A minibinder for a precorrin-2 dehydrogenase family protein

The starting design is a helical minibinder of 64 residues. Its target is a precorrin-2 dehydrogenase/sirohydrochlorin ferrochelatase family protein from Micrococcales.

Target: MTTMLGVSLAGRDVLLVGGGSVTARRLRRFLADGAACRIVAPEVSAPVRELIARHGLAWTPRAVRRSDLEEAWLVHTATGDPAVDGAVAAWCDAAHVFCVNTSTATHGSARLAAETRADDVIVGVVSDAGADPRRSARVRDAVAGLLHEGRLPLRRRRAA

Starting design: MSEREEDMRLFVRDAFLEYAEKHGIDAKEKLDEFTDLTMEHIDEGDDAAMERFVNKQAEEFLRR

The predicted pose of the binder on its target:
Amino acid sequence: MTTMLGVSLAGRDVLLVGGGSVTARRLRRFLADGAACRIVAPEVSAPVRELIARHGLAWTPRAVRRSDLEEAWLVHTATGDPAVDGAVAAWCDAAHVFCVNTSTATHGSARLAAETRADDVIVGVVSDAGADPRRSARVRDAVAGLLHEGRLPLRRRRAA
Amino acid sequence: MSEREEDMRLFVRDAFLEYAEKHGIDAKEKLDEFTDLTMEHIDEGDDAAMERFVNKQAEEFLRR
Repeated sequence: MTTMLGVSLAGRDVLLVGGGSVTARRLRRFLADGAACRIVAPEVSAPVRELIARHGLAWTPRAVRRSDLEEAWLVHTATGDPAVDGAVAAWCDAAHVFCVNTSTATHGSARLAAETRADDVIVGVVSDAGADPRRSARVRDAVAGLLHEGRLPLRRRRAA
Repeated sequence: MSEREEDMRLFVRDAFLEYAEKHGIDAKEKLDEFTDLTMEHIDEGDDAAMERFVNKQAEEFLRR
């Protein structure tokens, strides 16, 4: 069973474990949301290296350790090694930190929604039980189509 | 081009360059062609599945 939240990450510490293209994708999103991102990975891909340089991010060039979770509001793990991702998720559970586990969505405590945005409104789709990201993306696309067609009530009465 | 399509194109480009770097291949001149071809067939899903798809496509594309 899933509870959906809108989470403010601006200025909050977000730890990304892993340095590949999955990390790059999610790092771009978190940075756009104003998060204070830092990376732990033995190596990082060229796209992640570029983001580190552009945004002045902290990168710790080694394998992740349990103590790396300190001060994190959110942890995202995508190392390509399910054993490592699972260990990070377990550490997060013990530390009461929400964790997005890219290797096994059902073993993480948080999942990113398939989302679309218009006029300061965010519409997100997640499965209530289990994970079905392809269905979530298809539903999100249908909603995005309605938004593009101007068929949803996005306007608010500010003067009233 | 939609923000979603831009996001997916960046992911495909990143994954291709990562694959090429890992295998010691200079693939910059082929990046646009690969991305366009891969975008025709890729379905948005979980990130790990998409990464595996791009890696398989890259392996086949660069073998030639």

The binder's first helix lies along the target's Ser21, Val22, Arg25 and Arg28. A loop and the start of its third helix add acidic side chains near target Arg25, Arg26 and Arg140. All structures and binding effects here are computed estimates, not measurements.

Each trial modifies the current lead, the best design so far. Residues belong to the binder unless attributed to the target.

1. Problem: Glu44 forms salt bridges with target Arg25 and Arg140, and Asp47 with target Arg25 and Arg26. Met50 grazes target Arg25, and Glu51 hydrogen-bonds to target Ser21. Are p.Glu44Trp, p.Asp47Glu, p.Met50Trp and p.Glu51Lys together harmful or helpful? Solution: Very harmful, by prediction, with no reliable bound arrangement. Losing negative charge and adding bulk probably suits this arginine-rich surface poorly.

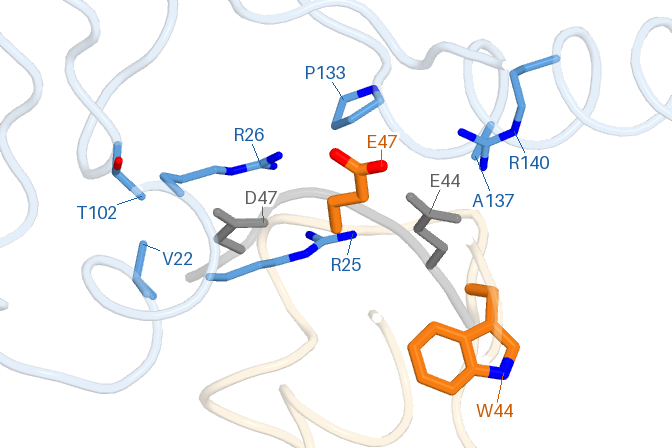
Overlay of p.Asp47Glu and p.Glu44Trp on the earlier pose near target Arg25, Arg26 and Arg140, with old side chains gray, new ones orange and target residues blue. Here and below, any dashes link polar atoms that lie close in one sampled model; only those that persist from model to model count as bonds in the text.

2. Problem: Asp43 and Ala48 brush target Arg134 and Thr102, respectively; Glu44 and Glu51 sit as before. Assume p.Asp43Glu, p.Glu44Lys, p.Ala48Ile and p.Glu51Tyr are introduced. Is binding predicted to drop? Solution: Yes, steeply, and the binder's placement becomes uncertain. Lysine at 44 would face arginines, making repulsion a likely contributor.

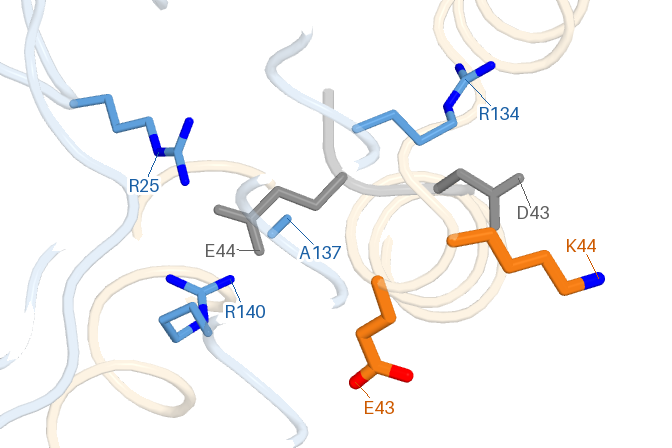
Overlay of p.Glu44Lys and p.Asp43Glu near target Arg25, Arg134 and Arg140.

3. Problem: Arg4 pairs with target Asp141 but rests against the like-charged target Arg140. Asp14 pairs with target Arg28, and Asp43 and Glu44 are still in place. Would a variant with p.Arg4Trp, p.Asp14Ser, p.Asp43Asn and p.Glu44Asp outcompete the current lead? Solution: Plausibly not; they look evenly matched in prediction, so the lead stays. Trp4 lies against target Arg140, Ser14 hydrogen-bonds to target Arg28, Asn43 grazes target Arg134, and Asp44 keeps the salt bridges. Preserving that acid may explain the tolerance.

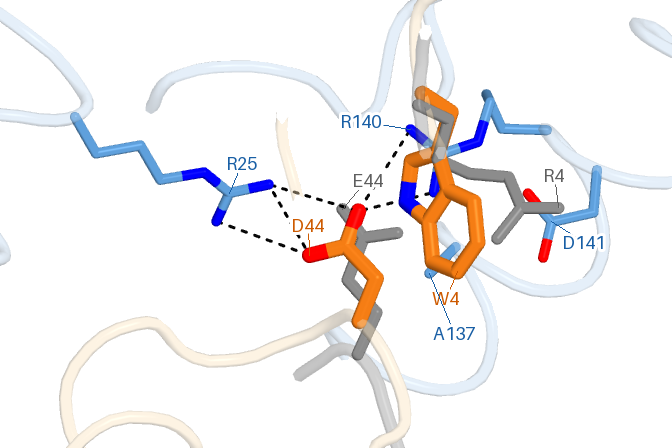
Close-up of p.Glu44Asp and p.Arg4Trp with target Arg25, Arg140 and Asp141.

4. Problem: Arg4 adjoins target Arg140 and Asp141, while Asp7 forms a salt bridge with target Arg25. True or false: p.Arg4Tyr with p.Asp7Tyr weakens predicted binding. Solution: True, greatly, and no convincing complex emerges. Since position 4 has already accepted an aromatic ring, the lost Asp7 charge is the likelier cause.

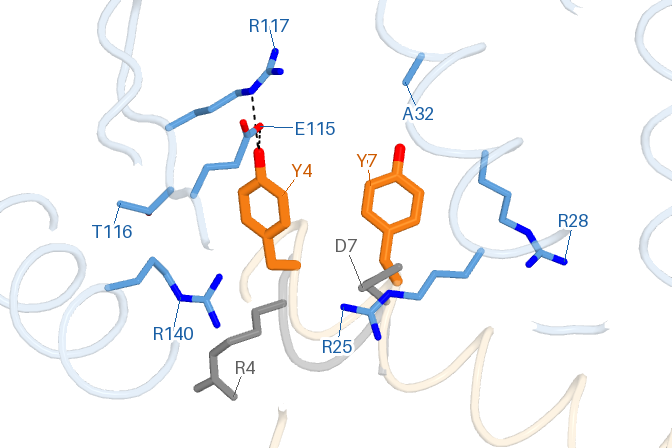
Close-up of p.Arg4Tyr and p.Asp7Tyr with target Arg25, Arg28 and Arg140.

5. Problem: Leu10 leans on target Arg28, and Phe11 covers target Ser21, Val22 and Arg25. Do p.Leu10Arg and p.Phe11Ile render the binder less effective? Solution: Yes, far less effective in the model, which cannot place it reliably. Arg10 may repel target Arg28, and isoleucine probably covers less surface than the ring.

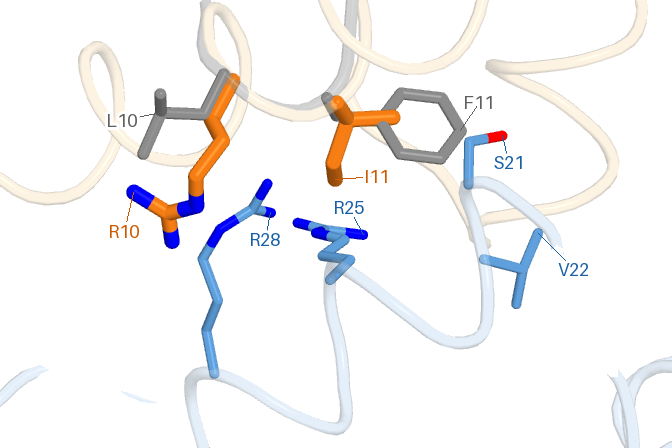
Overlay of p.Phe11Ile and p.Leu10Arg near target Ser21, Val22, Arg25 and Arg28.

6. Problem: Arg4 meets both target Arg140 and Asp141; Leu37, in the second helix, has no lasting target contact. Is it correct that p.Arg4Asn with p.Leu37Glu outperforms the current lead? Solution: Correct, as predicted, and this variant becomes the lead. Asn4 rests on target Arg140 with neither the repulsion nor the salt bridge, and Glu37 stays clear. A less positive binder may suit this target, though tryptophan also removed the charge at 4 without a net gain.

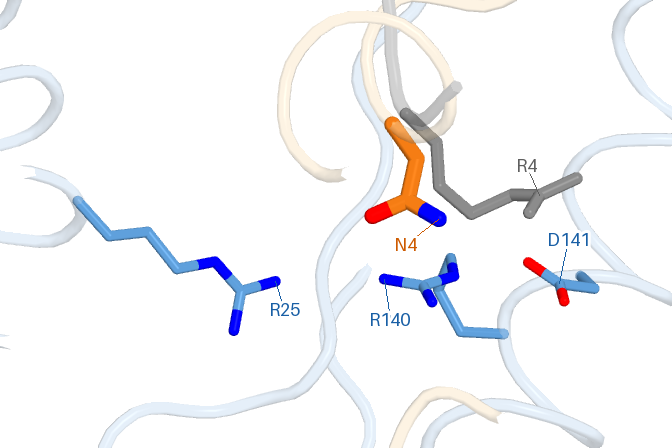
Close-up of p.Arg4Asn with target Arg25, Arg140 and Asp141.

7. Problem: Ala15 grazes target Ser21. Asp47 sits against target Val22 while bridging target Arg25 and Arg26. Are p.Ala15Val and p.Asp47Tyr harmful or helpful? Solution: Apparently very harmful to predicted binding, leaving no dependable pose. Tyrosine cannot supply those salt bridges, and valine may crowd the interface.

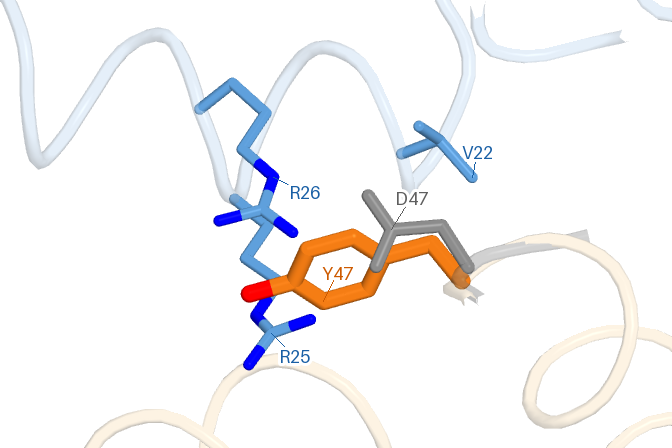
Overlay of p.Asp47Tyr near target Val22, Arg25 and Arg26.

8. Problem: Phe11 covers target Ser21, Val22 and Arg25; Asp14 engages target Arg28 and Pro47. Assume p.Phe11His and p.Asp14Asn are made. Is binding predicted to drop? Solution: Yes, sharply, with the docking unresolved. Serine was tolerated at 14, so suspicion falls on histidine, a smaller and more polar ring than phenylalanine.

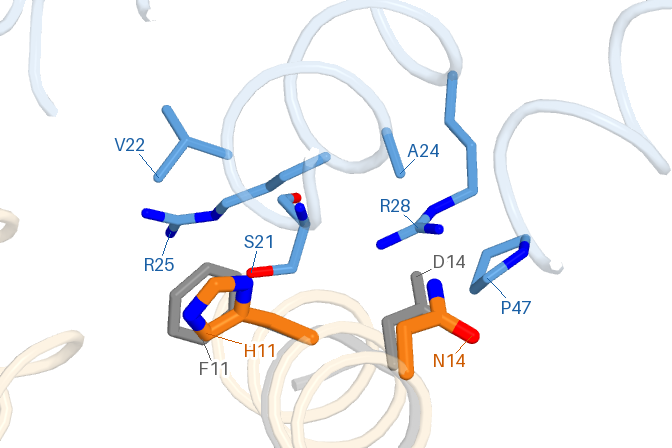
Overlay of p.Phe11His and p.Asp14Asn near target Val22, Arg25, Arg28 and Pro47.

9. Problem: Ala27 lies in a loop off the interface, and Glu51 hydrogen-bonds to target Ser21. Would p.Ala27Val with p.Glu51Gln outcompete the current lead? Solution: Yes, it is predicted to, and both changes are kept. Gln51 retains the hydrogen bond, which needs no charge, and Val27 stays off the target. The contacts do not explain the gain.

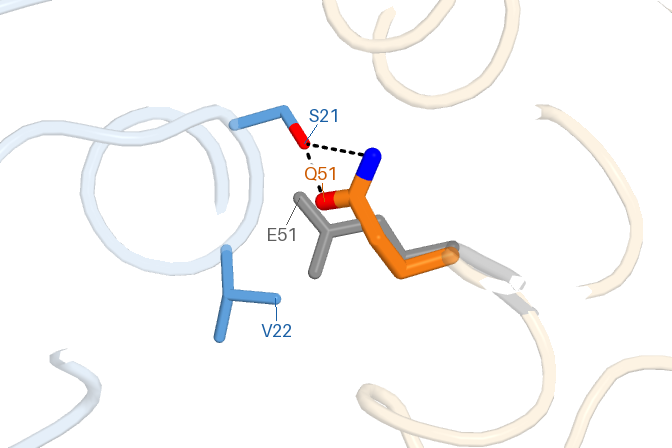
Close-up of p.Glu51Gln with target Ser21 and Val22.

10. Problem: Met8 brushes target Arg25, Leu17 rests on target Pro47, and Thr35 and Arg63 make no regular contact. True or false: combining p.Met8Leu, p.Leu17Ile, p.Thr35Val and p.Arg63Ser weakens binding. Solution: False; modelled binding strengthens, and this becomes the lead. Ile17 still meets target Pro47, while Leu8, Val35 and Ser63 sit clear. The unchanged Glu21 now touches target Ala46, suggesting that the first helix seats better, though no single change can take the credit.

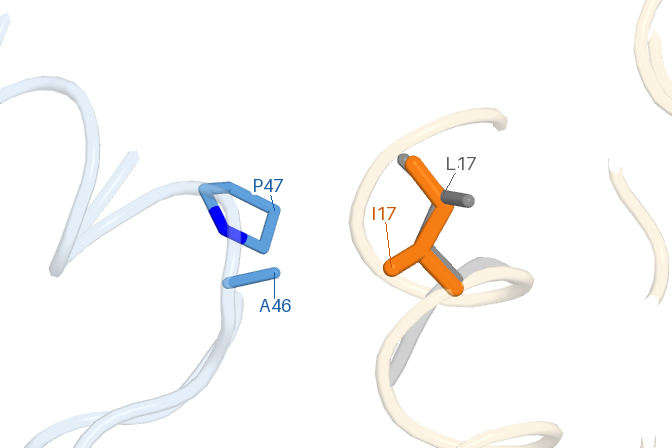
Close-up of p.Leu17Ile with target Ala46 and Pro47.

11. Problem: Gln51 hydrogen-bonds to target Ser21, and Val54 has no stable contact. Do p.Gln51Glu and p.Val54Ile render the binder less effective? Solution: No, about equally effective by prediction, and the lead stands. Glu51 makes the same hydrogen bond and Ile54 stays clear, so charge at 51 seems to matter little.

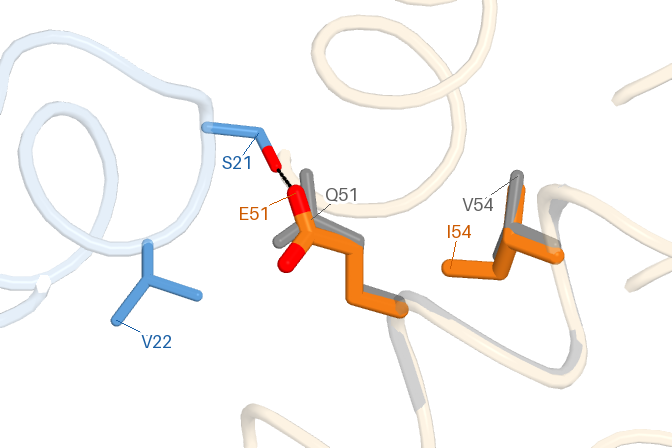
Close-up of p.Gln51Glu and p.Val54Ile with target Ser21 and Val22.

12. Problem: Asn4 touches target Arg140, and Leu10 target Arg28. Glu18 hydrogen-bonds to target Ser21, including its backbone, and Asp47 bridges target Arg25 and Arg26. Is it correct that p.Asn4Asp, p.Leu10Gly, p.Glu18Lys and p.Asp47Glu together outperform the current lead? Solution: Incorrect; predicted binding is far poorer, with no trustworthy pose. Glycine removes packing and may loosen the helix, lysine cannot accept hydrogen bonds, and a longer acid at 47 may fit badly.

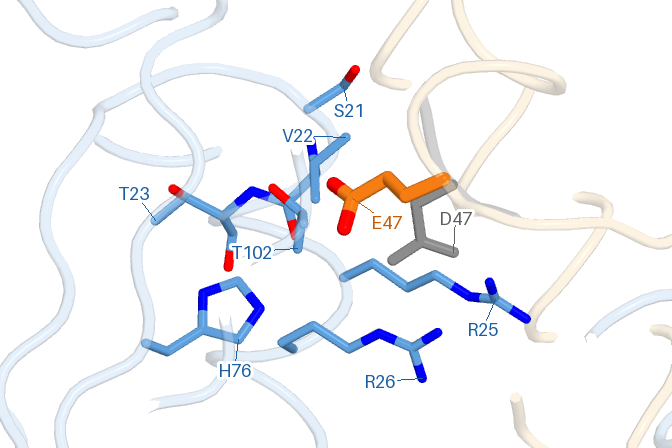
Overlay of p.Asp47Glu near target Val22, Arg25 and Arg26.

13. Problem: Ala49 makes no lasting contact, and Gln51 hydrogen-bonds to target Ser21. Are p.Ala49Glu and p.Gln51Glu harmful or helpful? Solution: Neither, the prediction suggests, so they are not kept. Glu51 preserves the hydrogen bond, and Glu49 only skims target Arg134, probably too lightly to help.

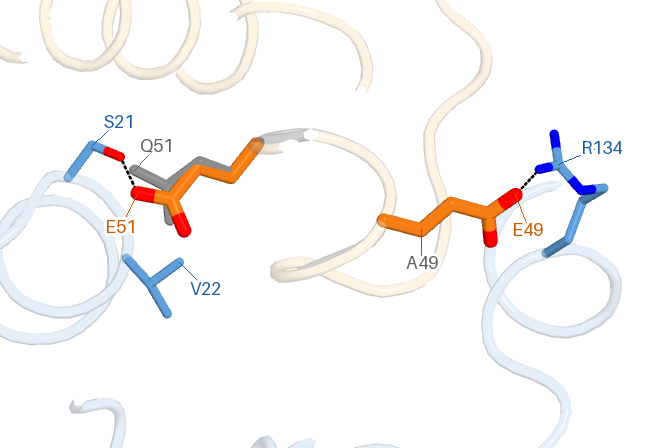
Close-up of p.Gln51Glu and p.Ala49Glu with target Ser21 and Arg134.

14. Problem: Asp46 lightly touches target Thr102 and Pro133, and Asp47 pairs with target Arg25 and Arg26. Assume p.Asp46Leu and p.Asp47Ile are introduced. Is binding predicted to drop? Solution: Yes, heavily, and no clear binding mode remains. Hydrophobic side chains here would leave the target's arginines short of charged partners.

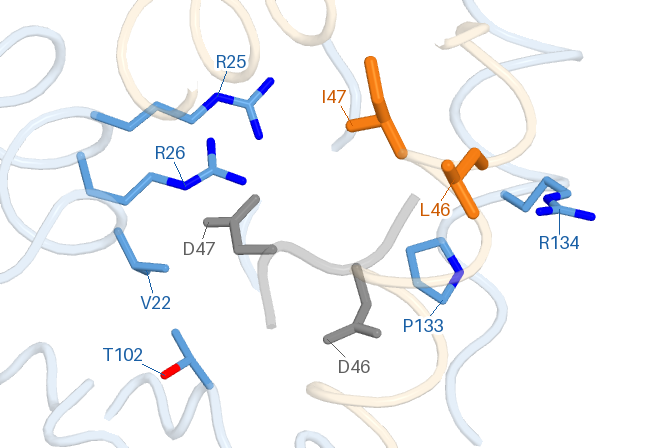
Overlay of p.Asp47Ile and p.Asp46Leu near target Arg25, Arg26 and Pro133.

15. Problem: Glu6 has no steady partner on the target, and Asp46 grazes target Thr102 and Pro133. Would p.Glu6Leu with p.Asp46Ser outcompete the current lead? Solution: No, it is expected to lose badly, and its position is uncertain. Such faint contacts do not explain this, although both changes remove negative charge.

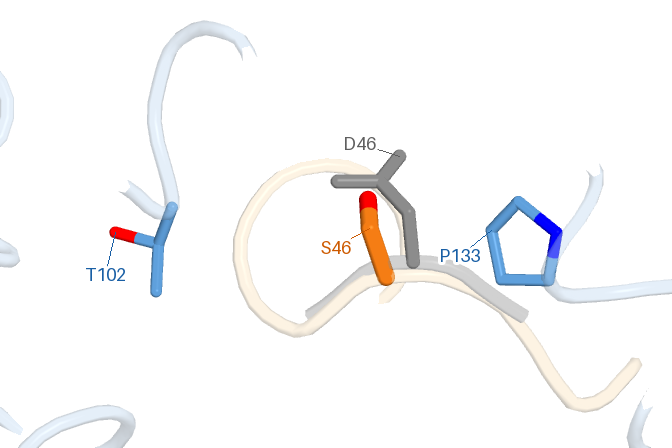
Overlay of p.Asp46Ser near target Thr102 and Pro133.

16. Problem: Glu21 rests on target Ala46 and hydrogen-bonds to its backbone; Ala48 brushes target Thr102. True or false: p.Glu21Ala with p.Ala48Pro weakens binding. Solution: True; computed binding is much weaker, without a settled pose. Alanine forfeits the hydrogen bond, and proline may distort the third helix beside Asp47.

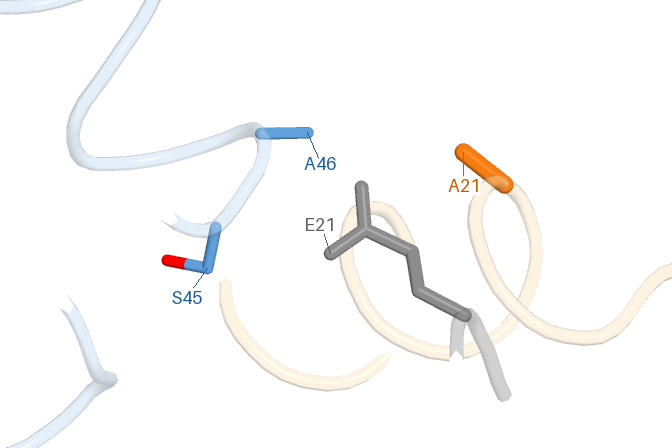
Overlay of p.Glu21Ala near target Ser45 and Ala46.

The best design comes from trial 10 and carries p.Arg4Asn, p.Met8Leu, p.Leu17Ile, p.Ala27Val, p.Thr35Val, p.Leu37Glu, p.Glu51Gln and p.Arg63Ser. It is predicted to bind far better than the starting design, with a confidently modelled interface.

Final design: MSENEEDLRLFVRDAFIEYAEKHGIDVKEKLDEFVDETMEHIDEGDDAAMQRFVNKQAEEFLSR

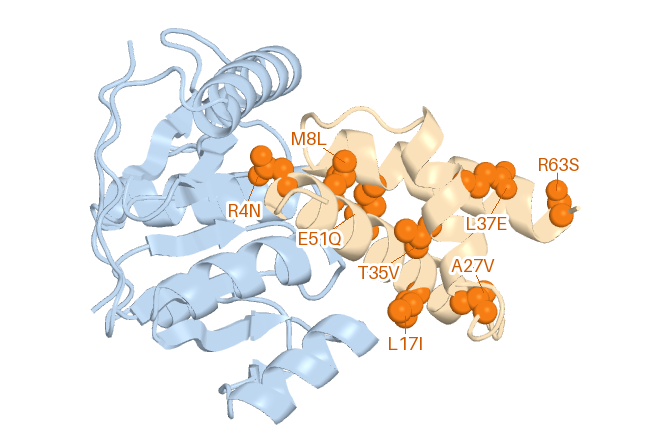
The final complex, with the target pale blue, the binder pale orange and side chains that differ from the start as orange spheres.

The predictions favor acids facing the target's arginines: Asp7 at Arg25, Asp47 at Arg25 and Arg26, and glutamate or aspartate at 44 between Arg25 and Arg140. Asp14 and Asp43 pair with target Arg28 and Arg134 but appear more replaceable.

They also favor hydrophobic packing along the first helix, with Leu10 on target Arg28, Phe11 over target Val22 and Arg25, and Ile17 on target Pro47. Neutral Asn4 suits target Arg140. Hydrogen bonds complete the interface: Glu18 and either glutamine or glutamate at 51 reach target Ser21, and Glu21 reaches the backbone of target Ala46.

The predictions discourage positive charge near the arginines, bulky uncharged replacements for the central acids, and replacing Leu10, Phe11, Asp46 or Asp47, even with glutamate at 47. Because every trial combines changes, each preference for a single position remains an inference.